The starting design is an 89-residue minibinder directed at a YezG family antitoxin protein from Propionibacteriales, possibly a single domain of it.

Target: MDSESNERLVAVGKALVRAAPTAWTKLELHVTGAGGMTETALDIHHPDNTIDQSGALDSDGREAVHDLRESMFQPGKGTWFNATLTLDRTGKFNAEFDYDNAPFDGVADAELLVEDQQLFPRDPANLPNWHPSANS

Starting design: DEEELEEEIEELEEELAEVYEELAEHEHDHDHDDHDHFNFYFFFFLQYLAENGEDFETMLPNGSYIRGRGSKRHLIRFLRFIIAKLRRQ

The two are predicted to dock like this:
């Protein structure tokens, strides 16, 4: 991961802390994206083991997530479709990036996925078999 | 080609308005008039952002946020996605 991607990842981590309520045990950010579009959802785990699914990053944090996906583009490999970023109370920050599963729970239309291939090209060997460009 | 994109945006905005009306009918509420005003401002604002190359975003009913890069072509894809997402709810 290059320095721009590291800076964006740090910005996302800071945005998670800004979004945190007073009492929490884990902040879990789910990201999905293709082309020029991203979707974020924040789960806030509380000490009583409840999960608040109505949390959200602020606008700066959501921009940092969008920019992170773009910054991680590597020619021929593309960028990831889905990510899970977690921060726990001990300060452990984890990021898992998924290059293989369809974005948006498989409901993205073909034009969005073709746009993603135009912006973030993958070599044919790196296109998942569900991808509309895999048969071109 | 620019005219074609603008026509498609208008069609998609009309379709999205219909989807919100269908959702409101299933939730049934006597305050429908306020929703019509909000929807018009929302669509006008999205077109303004797209024309100025600025990112646009909205919160979905499930609490997630969707964000798109600013352009008419991206706005078309954004509107199509929101319509499809809301219809699955």
């Amino acid at each position: 991961m290059d320095s721009e991607s590291n800076e964006r990842l740090v910005a996302v981590g800071k945005a998670l802390v800004r979004a945190a309520p007073t009492a929490w045990t884990k902040l879990e950010l789910h990201v999905t994206g293709a082309g020029g579009m991203t979707e974020t959802a924040l789960d806030i785990h509380h000490p009583d083991n409840t999960i608040d699914q109505s949390g959200a990053l602020d606008s700066d944090g959501r921009e940092a997530v969008h920019d992170l996906r773009e910054s991680m583009f590597q020619p021929g490999k593309g960028t990831w479709f889905n990510a899970t970023l977690t921060l726990d109370r001990t300060g452990k920050f984890n990021a898992e990036f998924d290059y293989d599963n369809a974005p948006f729970d498989g409901v993205a239309d073909a034009e969005l996925l073709v746009e993603d291939q135009q912006l973030f090209p993958r070599d044919p060997a790196n296109l998942p078999n569900w991808h509309p460009s895999a048969n071109s | 080609d620019e005219e074609e994109l603008e026509e498609e945006i208008e069609e998609l905005e009309e379709e999205l308005a219909e989807v919100y009306e269908e959702l409101a009918e299933h939730e049934h509420d006597h305050d429908h008039d306020d929703h019509d005003h909000f929807n018009f401002y929302f669509f006008f604002f999205l077109q303004y952002l797209a024309e100025n190359g600025e990112d646009f975003e909205t919160m979905l009913p499930n609490g997630s946020y969707i964000r798109g890069r600013g352009s008419k072509r991206h706005l078309i894809r954004f509107l199509r996605f929101i319509i499809a997402k809301l219809r699955r709810q």

All structures and binding effects here come from computation, not experiment. The binder's second strand pairs with a target strand, Tyr65 and Arg67 making backbone hydrogen bonds to target Thr40 and Thr38. Its third helix rests Phe81 on target Met37 and Phe104, while Arg77, Arg80 and Lys85 form salt bridges with target Glu115, Glu111 and Glu39. Every change is made to the working design, the best binder so far.

Problem. Do tyrosine 65 to leucine, arginine 67 to lysine, arginine 77 to lysine and lysine 85 to glutamate give a poorer predicted binder?

Solution. Yes, far poorer, and the design cannot be placed reliably. Both strand-pairing residues change, and Glu85 would face its own charge in target Glu39, but no single cause is isolated.

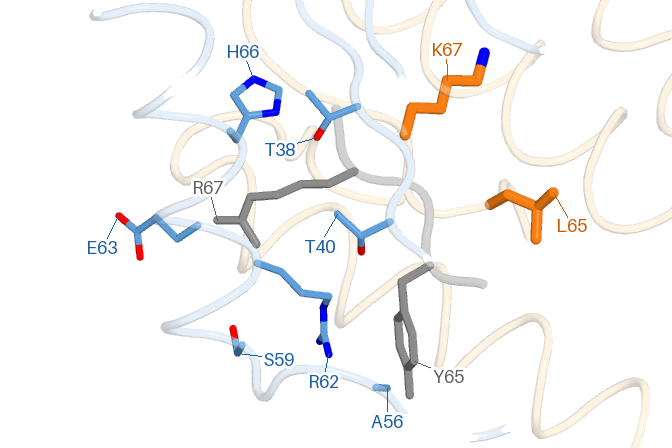
Arginine 67 to lysine and tyrosine 65 to leucine, overlaid on the earlier pose near target Thr38 and Thr40, with old side chains gray, new ones orange and target residues blue. In every panel, a dashed line is a polar contact in that particular model; the discussion ignores those that don't recur across predictions.

Problem. Are phenylalanine 78 to valine and arginine 80 to valine favourable for predicted binding?

Solution. No, strongly unfavourable, with the docking left uncertain. In the third helix, Phe78 only grazes target Met37, but Arg80 pairs with target Glu111. Valine cannot make that salt bridge and suits helices poorly; either may matter.

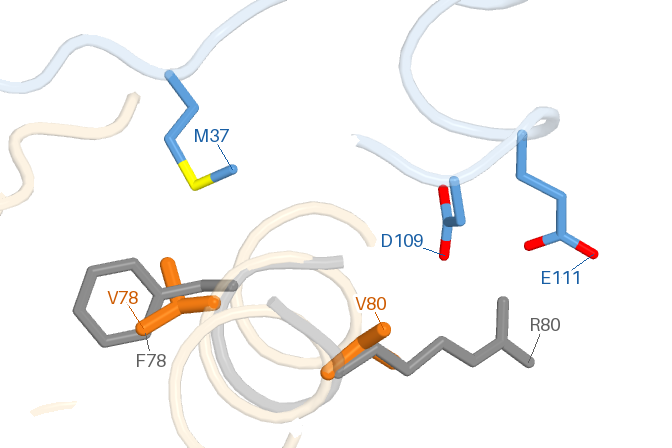
Both valine changes, overlaid on the earlier pose near target Met37 and Glu111.

Problem. Are glutamate 57 to glycine, tyrosine 65 to arginine and isoleucine 66 to tryptophan a predicted upgrade or downgrade?

Solution. A large downgrade, without a trustworthy pose. Target Arg62 would lose its first-strand partner Glu57 and meet a positive Arg65, a plausible repulsion. Tryptophan also adds bulk where Ile66 touches target Met37.

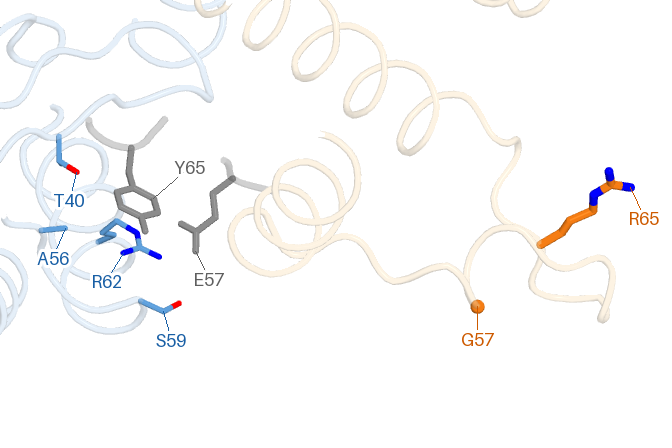
Tyrosine 65 to arginine and glutamate 57 to glycine, overlaid on the earlier pose near target Arg62.

Problem. What is the computed outcome of glutamate 57 to isoleucine with tyrosine 65 to phenylalanine?

Solution. A large reduction, and no dependable placement. A salt bridge and a hydroxyl are removed beside target Arg62, but their effects cannot be separated.

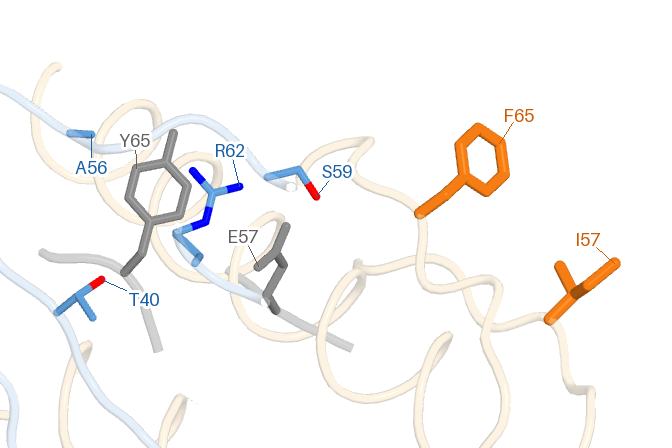
Both changes, overlaid on the earlier pose near target Ala56 and Arg62.

Problem. Suppose arginine 69 to proline is introduced. Does predicted binding weaken?

Solution. Yes, and the pose becomes uncertain. Loop residue Arg69 hydrogen-bonds to target Gly36 and His66 and pairs with target Asp67 and Glu70. Proline lacks both its charge and its backbone NH, which may be costly in this design.

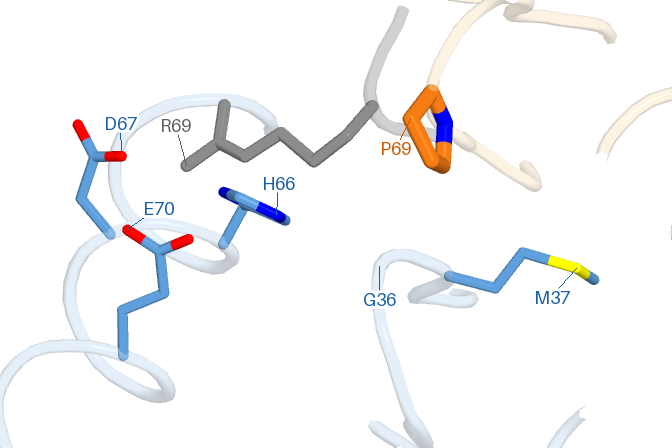
Arginine 69 to proline, near target Gly36, His66, Asp67 and Glu70.

Problem. Is the arginine 77 to glutamine design a poorer predicted binder?

Solution. No, a better one, and it becomes the working design. A hydrogen bond replaces the salt bridge to target Glu115, packing on target Leu112 goes, and binder Glu57 gains a hydrogen bond to target Ser59. These contacts do not clearly explain the gain, but the charge appears dispensable.

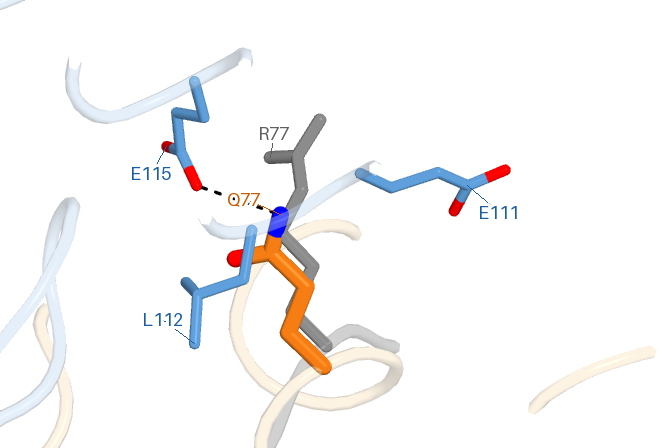
Arginine 77 to glutamine, near target Leu112 and Glu115.

Problem. Do glutamate 57 to threonine, leucine 60 to valine, isoleucine 66 to serine and arginine 80 to lysine favour predicted binding?

Solution. No, they are very unfavourable, and the complex is poorly defined. Lysine keeps the charge facing target Glu111, but threonine cannot form a salt bridge with target Arg62, and serine offers target Met37 little to pack against. Blame cannot be assigned.

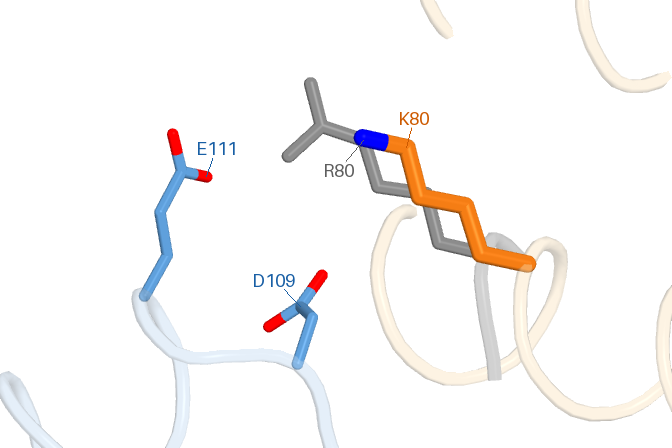
Arginine 80 to lysine, overlaid on the earlier pose near target Asp109 and Glu111.

Problem. Are asparagine 62 to arginine, glycine 68 to tyrosine, arginine 69 to glutamine and phenylalanine 81 to leucine a predicted upgrade or downgrade?

Solution. Neither, so the working design stands. Gln69 gives up arginine's polar contacts, and Leu81 leaves target Met37. Binder Tyr68 now covers that methionine, and Arg80 gains target Asp109, perhaps compensating.

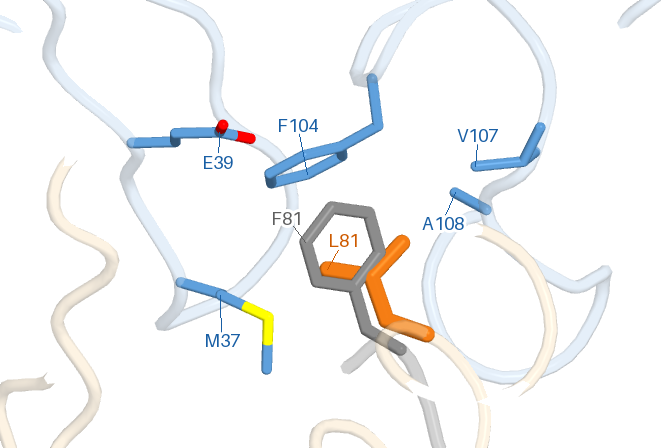
Phenylalanine 81 to leucine, near target Met37, Phe104 and Val107.

Problem. What is the modelled outcome of glutamate 57 to valine, phenylalanine 78 to alanine and lysine 85 to arginine?

Solution. No meaningful shift, and nothing is kept. Val57 lies against target Arg62 without a salt bridge, so that charge pair is not essential here. Ala78 largely withdraws from target Met37, while Arg85 preserves the bridge to target Glu39.

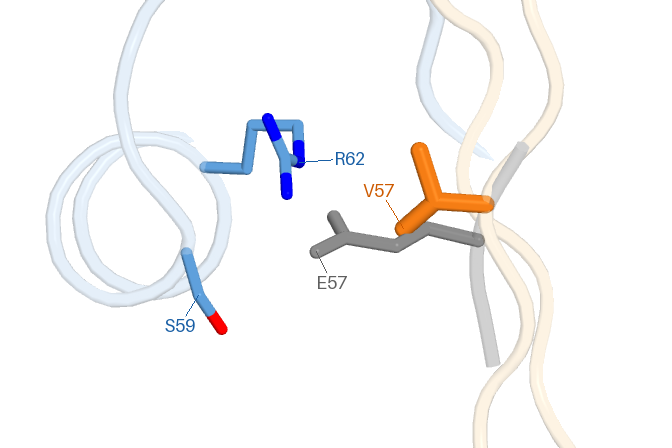
Glutamate 57 to valine, near target Ser59 and Arg62.

Problem. Suppose the design has glutamate 57 to tyrosine, arginine 67 to valine, glutamine 77 to aspartate and arginine 80 to valine. Does predicted binding weaken?

Solution. Yes, greatly, and no pose is convincing. Adding Asp77 and removing Arg80 may set the helix against acidic target Glu111 and Glu115, though the two strand changes could also contribute.

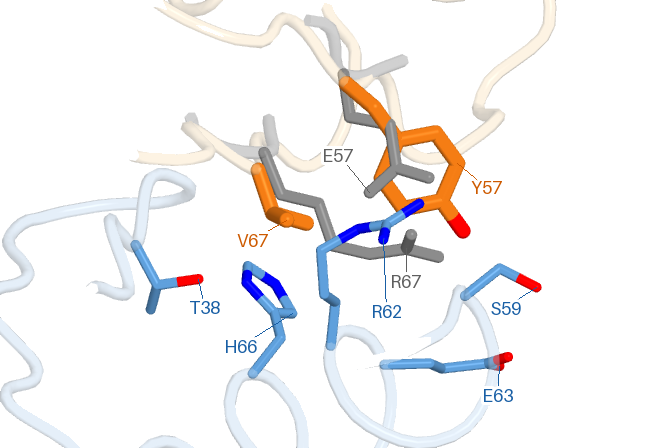
Arginine 67 to valine and glutamate 57 to tyrosine, near target Thr38, Arg62 and Glu63.

Problem. Do valine 19 to alanine, arginine 69 to proline, glutamine 77 to isoleucine and arginine 88 to glutamine give a poorer predicted binder?

Solution. No, a better one, and all four carry forward. Ile77 trades a hydrogen bond for packing against target Met37, Asp109, Glu111 and Leu112. That nonpolar fit may offset Pro69, which is harmful alone in the starting design and here only rests on target Gly36. Gln88 loosens from target Val107, and Ala19 makes no lasting target contact.

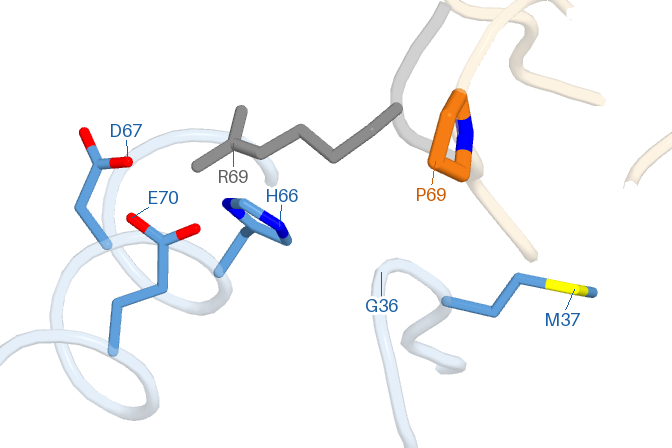
Arginine 69 to proline, near target Gly36 and Met37.

Problem. Are phenylalanine 56 to tryptophan, glutamate 57 to leucine and arginine 73 to asparagine favourable for predicted binding?

Solution. No, highly unfavourable, with an unreliable pose. Salt bridges to target Arg62 and Glu111 become impossible, and a larger ring near target Met37 may add crowding.

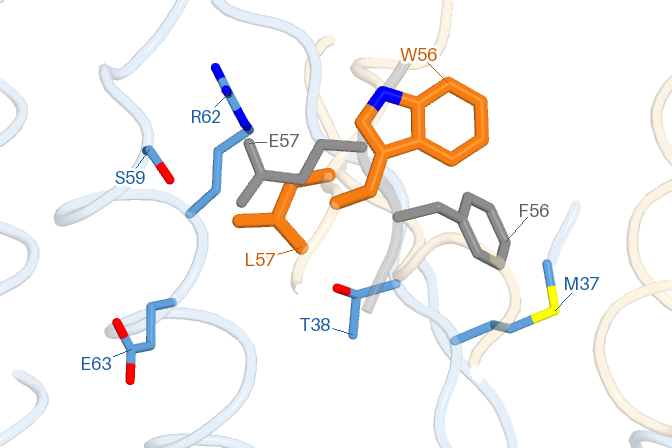
Glutamate 57 to leucine and phenylalanine 56 to tryptophan, overlaid on the earlier pose near target Met37 and Arg62.

Problem. Are histidine 74 to glutamine and phenylalanine 81 to leucine a predicted upgrade or downgrade?

Solution. An upgrade, and both are kept. Gln74 retains the hydrogen bond to target Glu115. Leu81 stays on target Phe104 and exchanges target Val107 for Met37 and Ala108, while binder Ala84 takes up that valine. The helix may seat better, though neither change is tested alone.

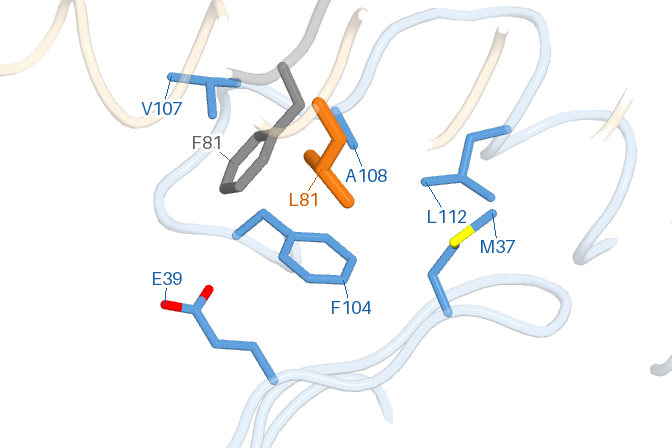
Phenylalanine 81 to leucine, near target Met37, Phe104 and Ala108.

Problem. What is the computed outcome of proline 69 to glutamate?

Solution. A reduction, so proline stays. Glutamate restores hydrogen bonds to target Gly36 and His66, but leaves target Met37 and approaches target Glu70. Repulsion between the two acids plausibly outweighs the recovered bonds.

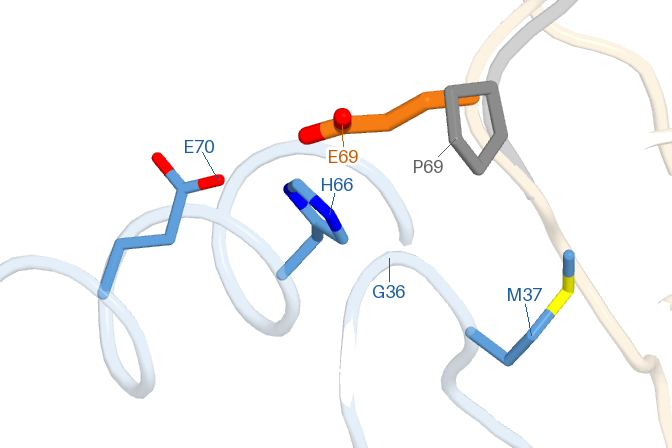
Proline 69 to glutamate, near target Gly36, His66 and Glu70.

Problem. Suppose the design has asparagine 39 to leucine, methionine 59 to arginine and tyrosine 65 to isoleucine. Does predicted binding weaken?

Solution. No, it strengthens, and this becomes the working design. Where methionine has no lasting contact, Arg59 reaches from the first strand to hydrogen-bond with the backbone of target Ser54 and Gly55, a possible source of the gain. Ile65, well suited to a strand, keeps tyrosine's contacts. Binder Leu39 stays off the interface.

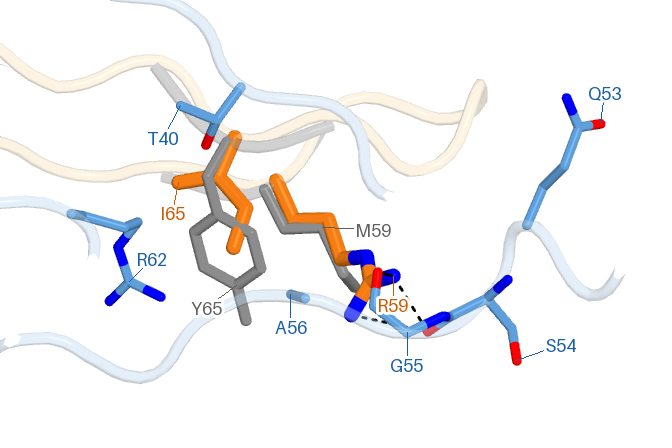
Tyrosine 65 to isoleucine and methionine 59 to arginine, near target Thr40, Ser54 and Gly55.

Problem. Do arginine 59 to glutamine, lysine 85 to tyrosine and glutamine 88 to tyrosine give a poorer predicted binder?

Solution. Yes. Gln59 loses the backbone hydrogen bonds, and Tyr85 exchanges salt bridges with target Glu39 and Asp105 for a hydrogen bond and more packing. Tyr88 still touches target Val107. Aromatic bulk apparently fails to repay the lost polar contacts.

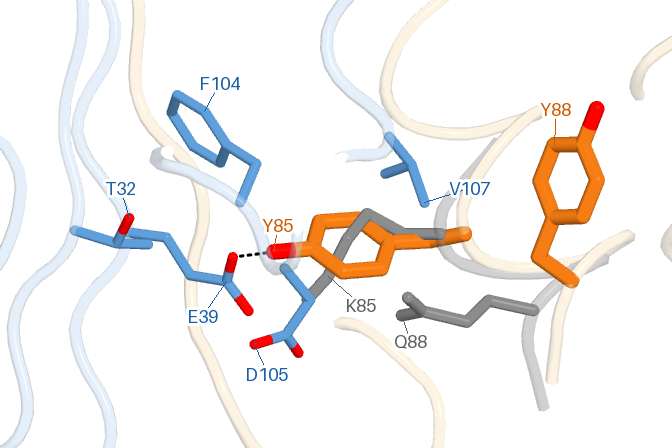
Both tyrosine changes, near target Glu39, Asp105 and Val107.

Problem. Are aspartate 1 to serine and aspartate 36 to glutamine favourable for predicted binding?

Solution. They are neutral and are not kept. Neither position touches the target steadily, before or after.

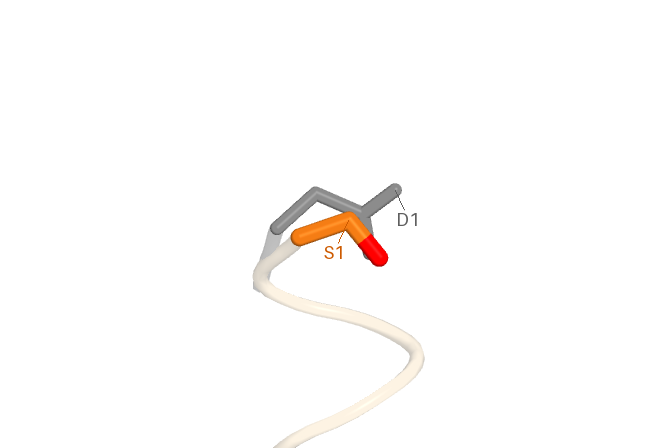
Aspartate 1 to serine, with no target residue close enough to draw.

The best design overall is the one that introduces Leu39, Arg59 and Ile65. It has a confidently modelled interface and is predicted to bind far better than the start.

Final design: DEEELEEEIEELEEELAEAYEELAEHEHDHDHDDHDHFLFYFFFFLQYLAENGEDFETRLPNGSIIRGPGSKRQLIIFLRLIIAKLRQQ

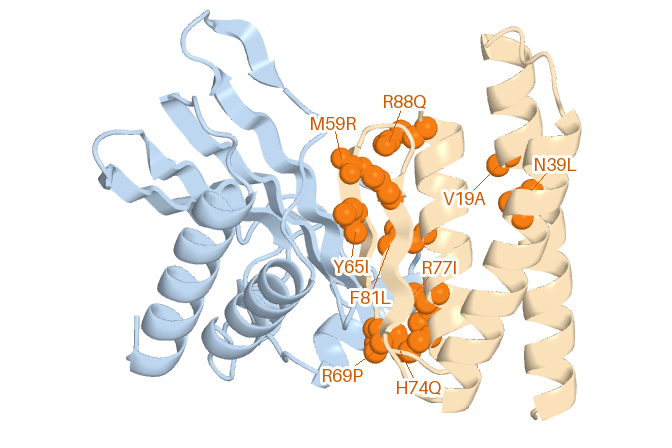
The final complex, with the target pale blue, the binder pale orange and side chains that differ from the start as orange spheres.

The predictions favor a binder strand paired with target Thr38 and Thr40 through positions 67 and 65, with Arg59 reaching the neighbouring target loop. Along the third helix, they favor aliphatic Ile77 and Leu81 on the patch formed by target Met37, Phe104 and Leu112, with polar Gln74 meeting target Glu115. Positive side chains at binder positions 73, 80 and 85 complement target Glu111, Asp109, Glu39 and Asp105. Pro69 suits the loop in the later designs, though not the starting one.

They disfavor an acid at binder position 69 and, less certainly because the changes come in groups, acids at 77 or 85 and removal of Arg80. Replacing binder Glu57 accompanies large predicted losses except in the design with valine there, so its pairing with target Arg62 is safest retained.